Sequence changes in a minibinder against a Streptomyces acyl carrier protein

The target is an acyl carrier protein from Streptomyces.

Target sequence: MSALYDSVVEVIATRFGLIRDTVTADATFDDLGLDSLSQIELVTALRKRLGADIDDEEMAELSSVGEVVAALEAKGLTVA

Starting minibinder sequence: SREERILASIKKLYEISVRRLLEKYRRLVKKDPDHEAVKREIQRRFEHFIVRAVPFFAPGFSKEAQLRIQEYYIEEFNKILDKEAQ

Here is the predicted structure of the unmutated complex.
């Protein structure tokens, strides 16, 4: 588990009021009760809190927390 | 125009939502013999999504305009889901 993974999980859990232990890498957004609009709201939170370089369309195509982390890793995002 | 960009944003998110909800419909009907109940649940999820999505992107549109857009997409989605369920 990376620092980026931990940061993304914290953003999701905080933004949507979810129990952190339920926000696992294989958890799908459907499993977490988050629809495509919620994922757009997540983009805003990730950009603001982590400086993420991801747009609404990219986010909406991702199905799980792990996919979000992998996409951000592929873009070179690091957490200090 | 600004209005055209707003409408394009709504349409794009609608298209993504339709794809995901149809995928969910297909998965659920494999597990649940009550396909009408699955269809109703998928419709409910789409309605919940679109009712929130339109004012999210178009808060400056009149309530009447927002309602017409919501109704349009609900009707379009129901046609797609009806065809899928045949």
């Amino acid at each position: 588990m990376s620092a980026l993974y931990d940061s993304v999980v914290e953003v999701i859990a905080t933004r949507f009021g979810l129990i952190r232990d339920t926000v696992t890498a294989d958890a799908t957004f459907d499993d977490l009760g988050l629809d495509s609009l919620s994922q757009i709201e997540l983009v805003t939170a990730l950009r603001k809190r982590l400086g993420a370089d991801i747009d609404d369309e990219e986010m909406a195509e991702l199905s799980s927390v792990g996919e979000v982390v992998a996409a951000l890793e592929a873009k070179g995002l690091t957490v200090a | 125009s600004r209005e055209e960009r707003i409408l394009a944003s709504i349409k794009k998110l609608y298209e993504i939502s339709v794809r995901r909800l149809l995928e969910k419909y297909r998965r659920l009907v494999k597990k649940d013999p009550d396909h009408e109940a699955v269809k109703r649940e998928i419709q409910r999820r789409f309605e919940h999504f679109i009712v929130r999505a339109v004012p999210f992107f178009a808060p400056g549109f009149s309530k009447e305009a927002q309602l017409r857009i919501q109704e349009y997409y609900i009707e379009e989605f129901n046609k797609i889901l009806d065809k899928e369920a045949q």

All structures and binding changes described here are computed predictions rather than measurements.

After I16R/R20K/E84A, the binder is predicted to hold the target far more tightly than the starting design does. In binder helix 1, R16 rests against target A60 as the isoleucine did, and K20 keeps the hydrogen bond to target Q39. Position 84, in helix 3, has no stable target contact with either side chain. Elsewhere, binder K24 gains packing and a salt bridge with target D30, while binder K12 stops packing against target E57. The added net positive charge plausibly suits this acidic target, although no single change can be credited. This variant becomes the working design.

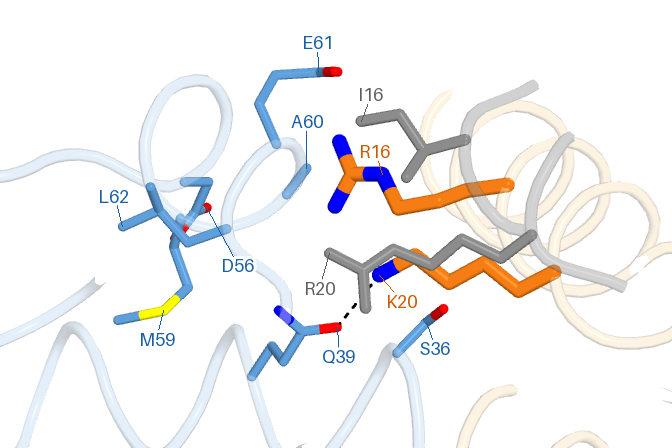
Binder changes I16R and R20K with target residues including Q39, A60 and E61, with old side chains in gray, new ones in orange and target residues in blue. These views use one predicted model apiece and draw its polar contacts as dashes; the text counts only contacts that most of the models share.

Introduced into binder helix 2, F49Y severely compromises the predicted affinity. F49 lies against target D35 and L37, whereas the tyrosine variant cannot be placed on the target with confidence. The added hydroxyl may be hard to accommodate here, but there is no reliable structure to confirm this. F49 is retained.

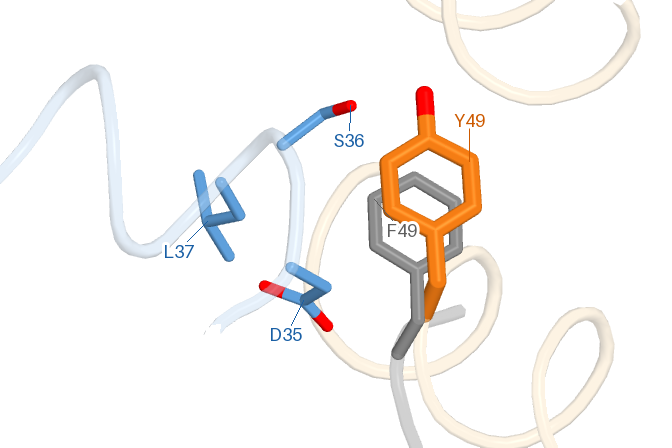
Binder change F49Y with target D35, S36 and L37.

Relative to the working design, L28E makes the modelled interaction stronger. Neither leucine nor glutamate at this helix 1 position makes a lasting contact with the target, so the contacts do not explain the gain. The change is carried forward.

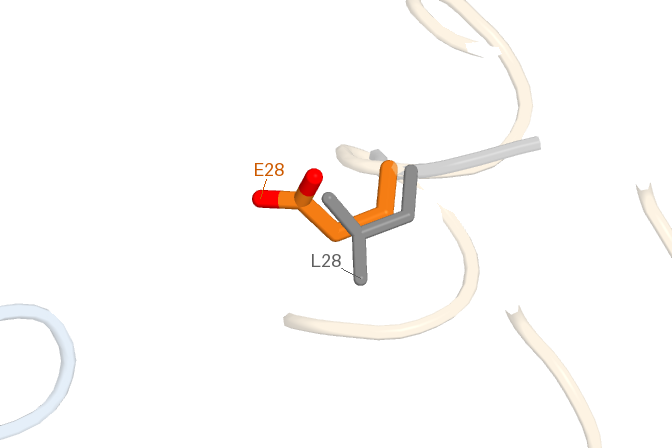
Binder change L28E, with no target residue near enough to be drawn.

Once F49H is introduced, the design is expected to be a much weaker binder. The phenyl ring that covered target D35 and L37 gives way to a smaller, more polar ring, and no dependable bound arrangement emerges. Together with the tyrosine result, this suggests that the interface, as it stands, relies on the packing of binder F49. The change is discarded.

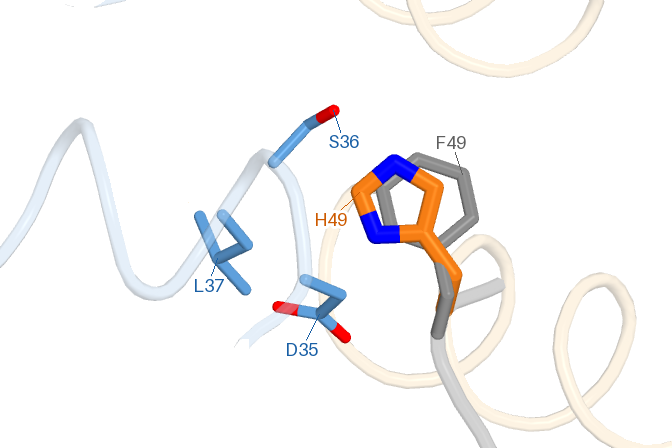
Binder change F49H with target D35, S36 and L37.

Variant K12H has a computed affinity similar to that of the working design. In binder helix 1, the salt bridge from lysine to target E57 is replaced by a hydrogen bond from histidine to the same residue. A polar contact may therefore be enough at this position. The working design keeps K12.

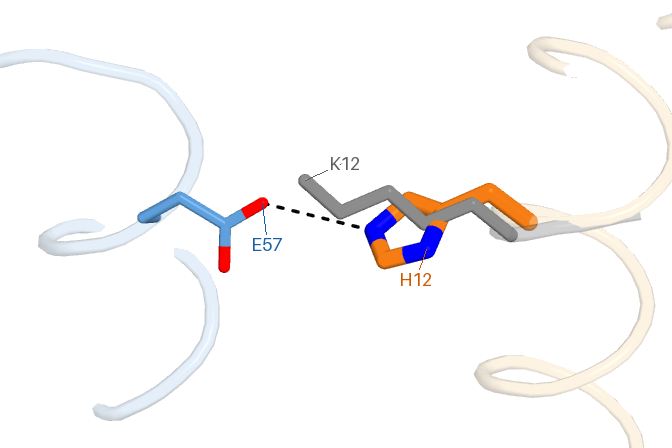
Binder change K12H with target E57.

With K24G, the binder holds the target more loosely in the prediction. K24, in helix 1, lies against target D30 and forms a salt bridge with it, and glycine maintains neither interaction. Losing the charge pair is a likely cause, and the flexibility of glycine may also destabilize the helix. K24 stays.

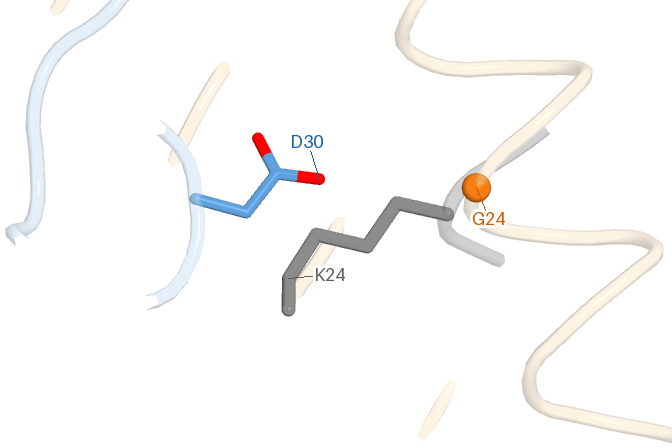
Binder change K24G with target D30.

Introducing R16I/K30A/V51T sharply reduces the predicted affinity. Binder I16 keeps the packing that arginine made with target A60 and adds target E61. Binder K20 also gains packing against target E61 and a hydrogen bond to the backbone of target L62. Binder positions 30 (helix 1) and 51 (helix 2) have no persistent target contact before or after. The added contacts do not account for the loss. Removing two positive charges may weaken attraction to the acidic target, but the three changes cannot be separated, and none is kept.

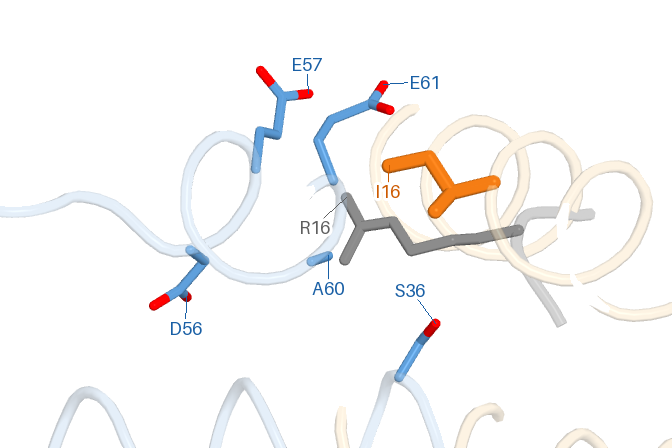
Binder change R16I with target S36, D56, E57, A60 and E61.

Compared with the working design, R45H makes the computed interaction far weaker. From binder helix 2, R45 forms both a salt bridge with target D30 and a hydrogen bond to its backbone. Histidine, which is shorter and mostly uncharged, makes no stable contact. As with K24G, the result suggests that target D30 is best met by long, positively charged side chains. R45 is retained.

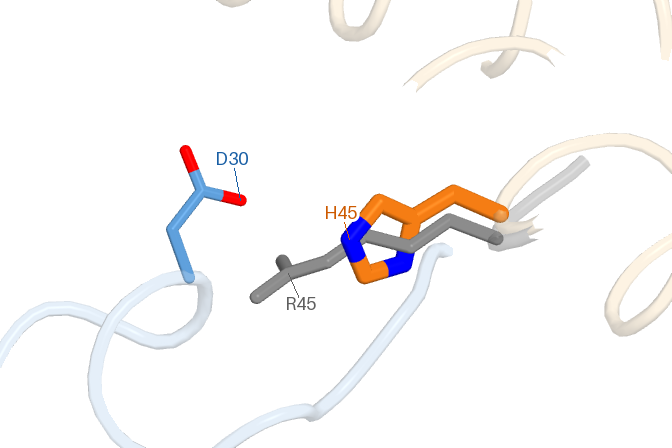
Binder change R45H with target D30.

Once S17E is introduced, the design becomes a tighter binder in the prediction. S17, in helix 1, only grazes target S36. Glutamate packs against target D35 and S36 and hydrogen bonds to both the backbone and the side chain of that serine, while binder R16 gains packing against it as well. The new carboxylate sits close to the like charge of target D35, but the hydrogen bonds and packing appear to outweigh any repulsion. S17E joins the working design.

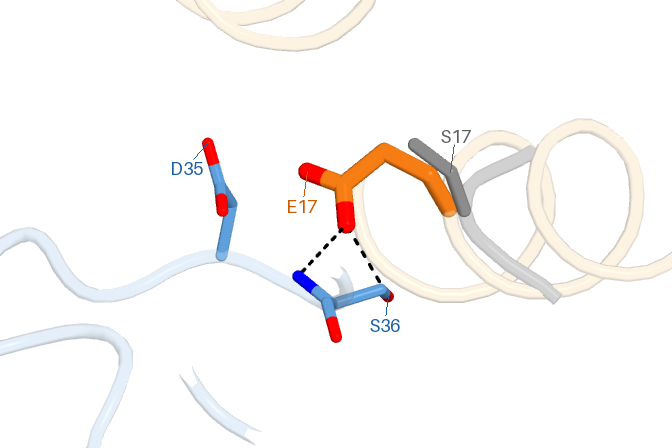
Binder change S17E with target D35 and S36.

Variant E17D has a much lower predicted affinity than the working design. Aspartate keeps the hydrogen bonds and packing with target S36, but no longer packs against target D35 or brings its charge close to it. The loss is large for so modest a difference in contacts. One interpretation is that the extra methylene of glutamate supplies useful packing and lets the carboxylate reach target S36 with better geometry. E17 is kept.

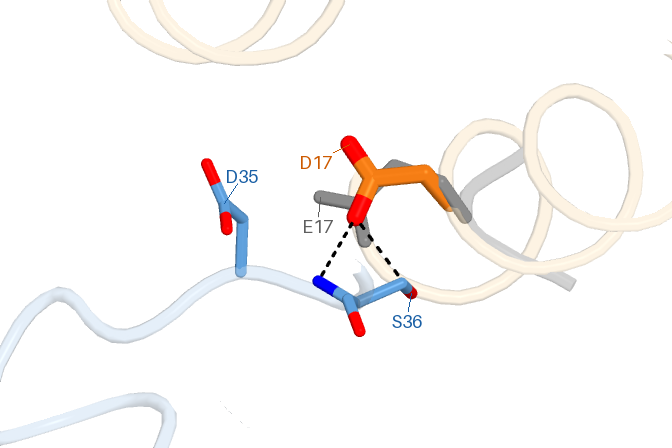
Binder change E17D with target D35 and S36.

After E17R, the binder is expected to hold the target far more loosely. The complex is too uncertain for the arginine contacts to be read. Although a positive charge near target D35 might seem favorable, arginine is bulkier and cannot accept hydrogen bonds from target S36 as a carboxylate can, which may explain the result. The change is not adopted.

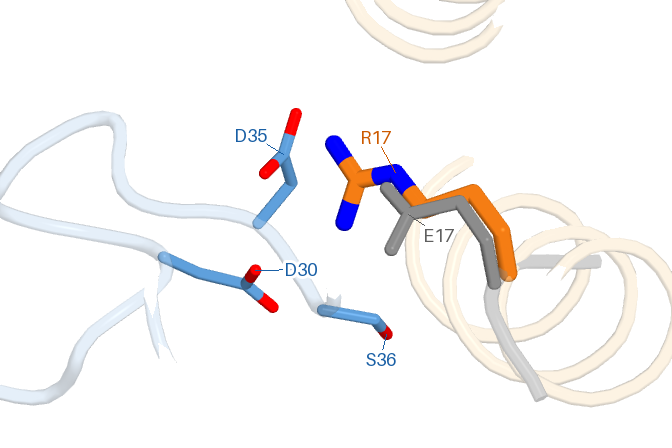
Binder change E17R with target D30, D35 and S36.

Placed in binder helix 2, A53M leaves the modelled affinity about the same. Alanine makes only marginal contact with target L37, and methionine does no more despite its length. Extra hydrophobic bulk seems to add little here, and A53 remains.

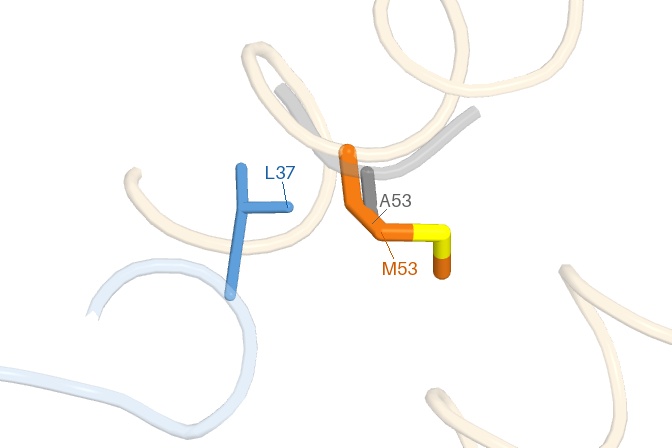
Binder change A53M with target L37.

Relative to the working design, L13V makes the predicted interaction neither clearly stronger nor weaker. L13, in helix 1, sits against target S36, L37 and I40. Valine keeps S36 and I40 but loses L37, and binder R16 also loses its packing with target S36. The smaller side chain may be tolerated because binder helix 2 also covers target L37. The working design keeps L13.

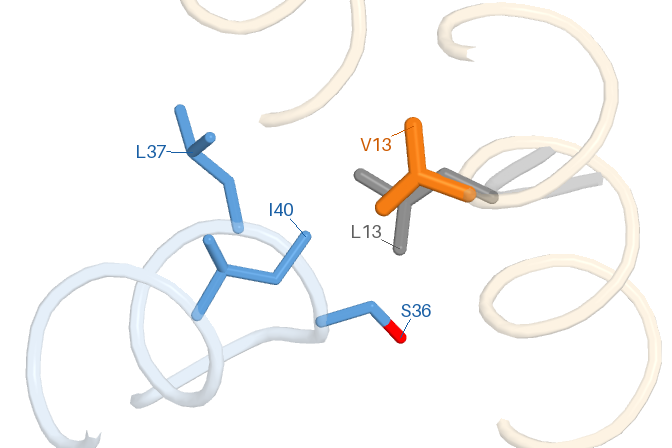
Binder change L13V with target S36, L37 and I40.

When F49H is introduced into the working design that now carries E17, the computed binding is about as tight as before. Histidine loses the packing with target L37, but stays against target D35 and hydrogen bonds to it, while binder R52 gains a salt bridge with target E41. The same change was very damaging earlier, and the two backgrounds differ only by S17E. The hold of binder E17 on target S36 may make the interface less dependent on the phenyl ring. With no gain, F49 is retained.

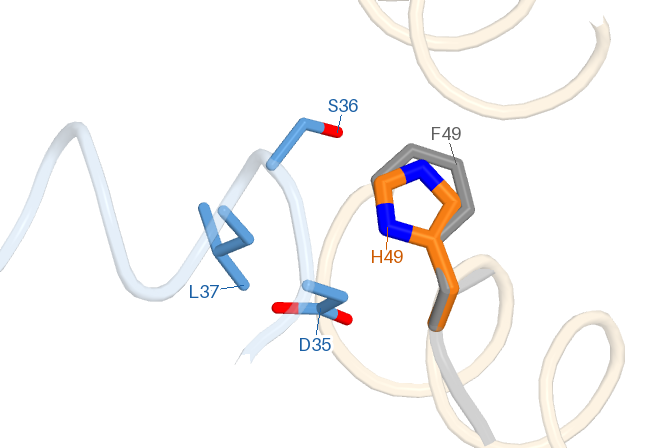
Binder change F49H with target D35, S36 and L37.

Variant R16I/R45L/P55Q has a lower predicted affinity than the working design. Binder I16 still touches target A60 but loses the contact that arginine made with target S36. Binder L45 loses the salt bridge and backbone hydrogen bond to target D30, and position 55, in helix 2, has no consistent target contact as either proline or glutamine. The loss at target D30 is in line with R45H, although this variant does not isolate its effect. All three changes are dropped.

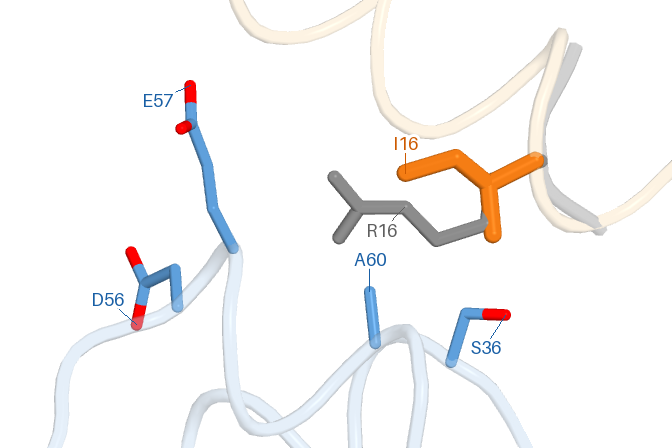
Binder change R16I with target S36, D56, E57 and A60.

After E17I, the binder is predicted to hold the target far more loosely, and no reliable binding mode is found. Isoleucine is branched and nonpolar, so it cannot reproduce the hydrogen bonds between glutamate and target S36. Since serine was tolerated here, placing hydrophobic bulk against the polar target residues D35 and S36 probably carries a further cost. E17 stays.

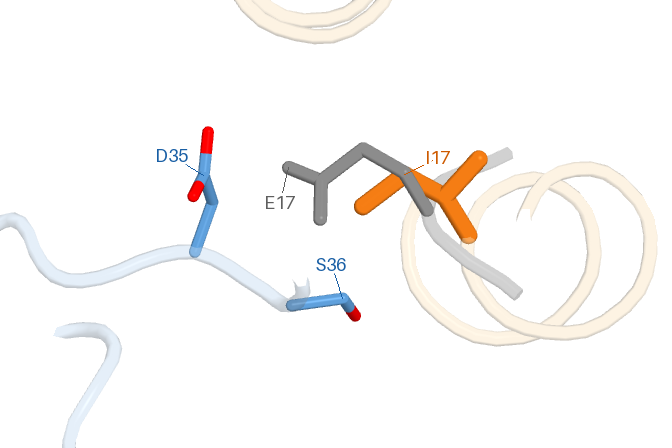
Binder change E17I with target D35 and S36.

The best design overall carries I16R/S17E/R20K/L28E/E84A. It is predicted to bind far more strongly than the starting design, and its interface is modelled with confidence.

Final sequence: SREERILASIKKLYEREVRKLLEKYRREVKKDPDHEAVKREIQRRFEHFIVRAVPFFAPGFSKEAQLRIQEYYIEEFNKILDKAAQ

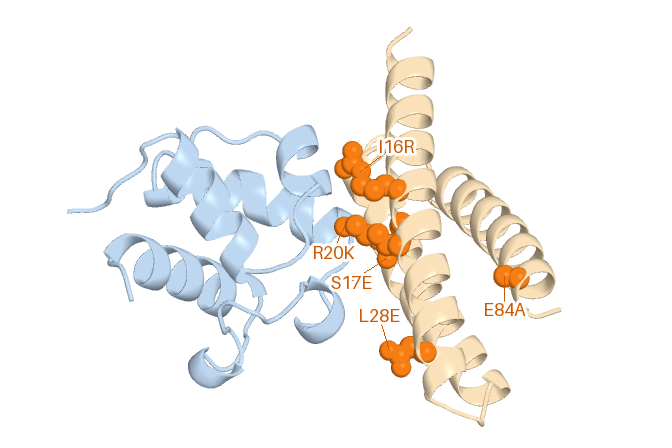
The whole final complex, with the target in pale blue, the binder in pale orange and the side chains that differ from the start as orange spheres.

Against this target, the predictions favor a binder that combines a small hydrophobic patch with long, basic side chains. Binder L13, F49 and F56 together cover target L37 and I40, although F56 was never varied. Binder K24 and R45 pair with target D30, and single changes support the importance of each. Binder R52, also never varied, pairs with target D35. Binder R16 meets target S36 and A60, and binder K20 hydrogen bonds to target Q39, but neither was tested alone. The main exception to the preference for positive charge at the interface is binder position 17, where glutamate appears to have the length and chemistry to hydrogen bond to target S36. Binder E28 is also favored, for reasons the contacts do not reveal.

The predictions tolerate histidine at binder position 12, valine at 13 and methionine at 53, without gain, and accept histidine at 49 only with E17 present. They disfavor aspartate, arginine or isoleucine at 17, tyrosine at 49 in the one background tested, and the removal of either basic side chain that reaches target D30.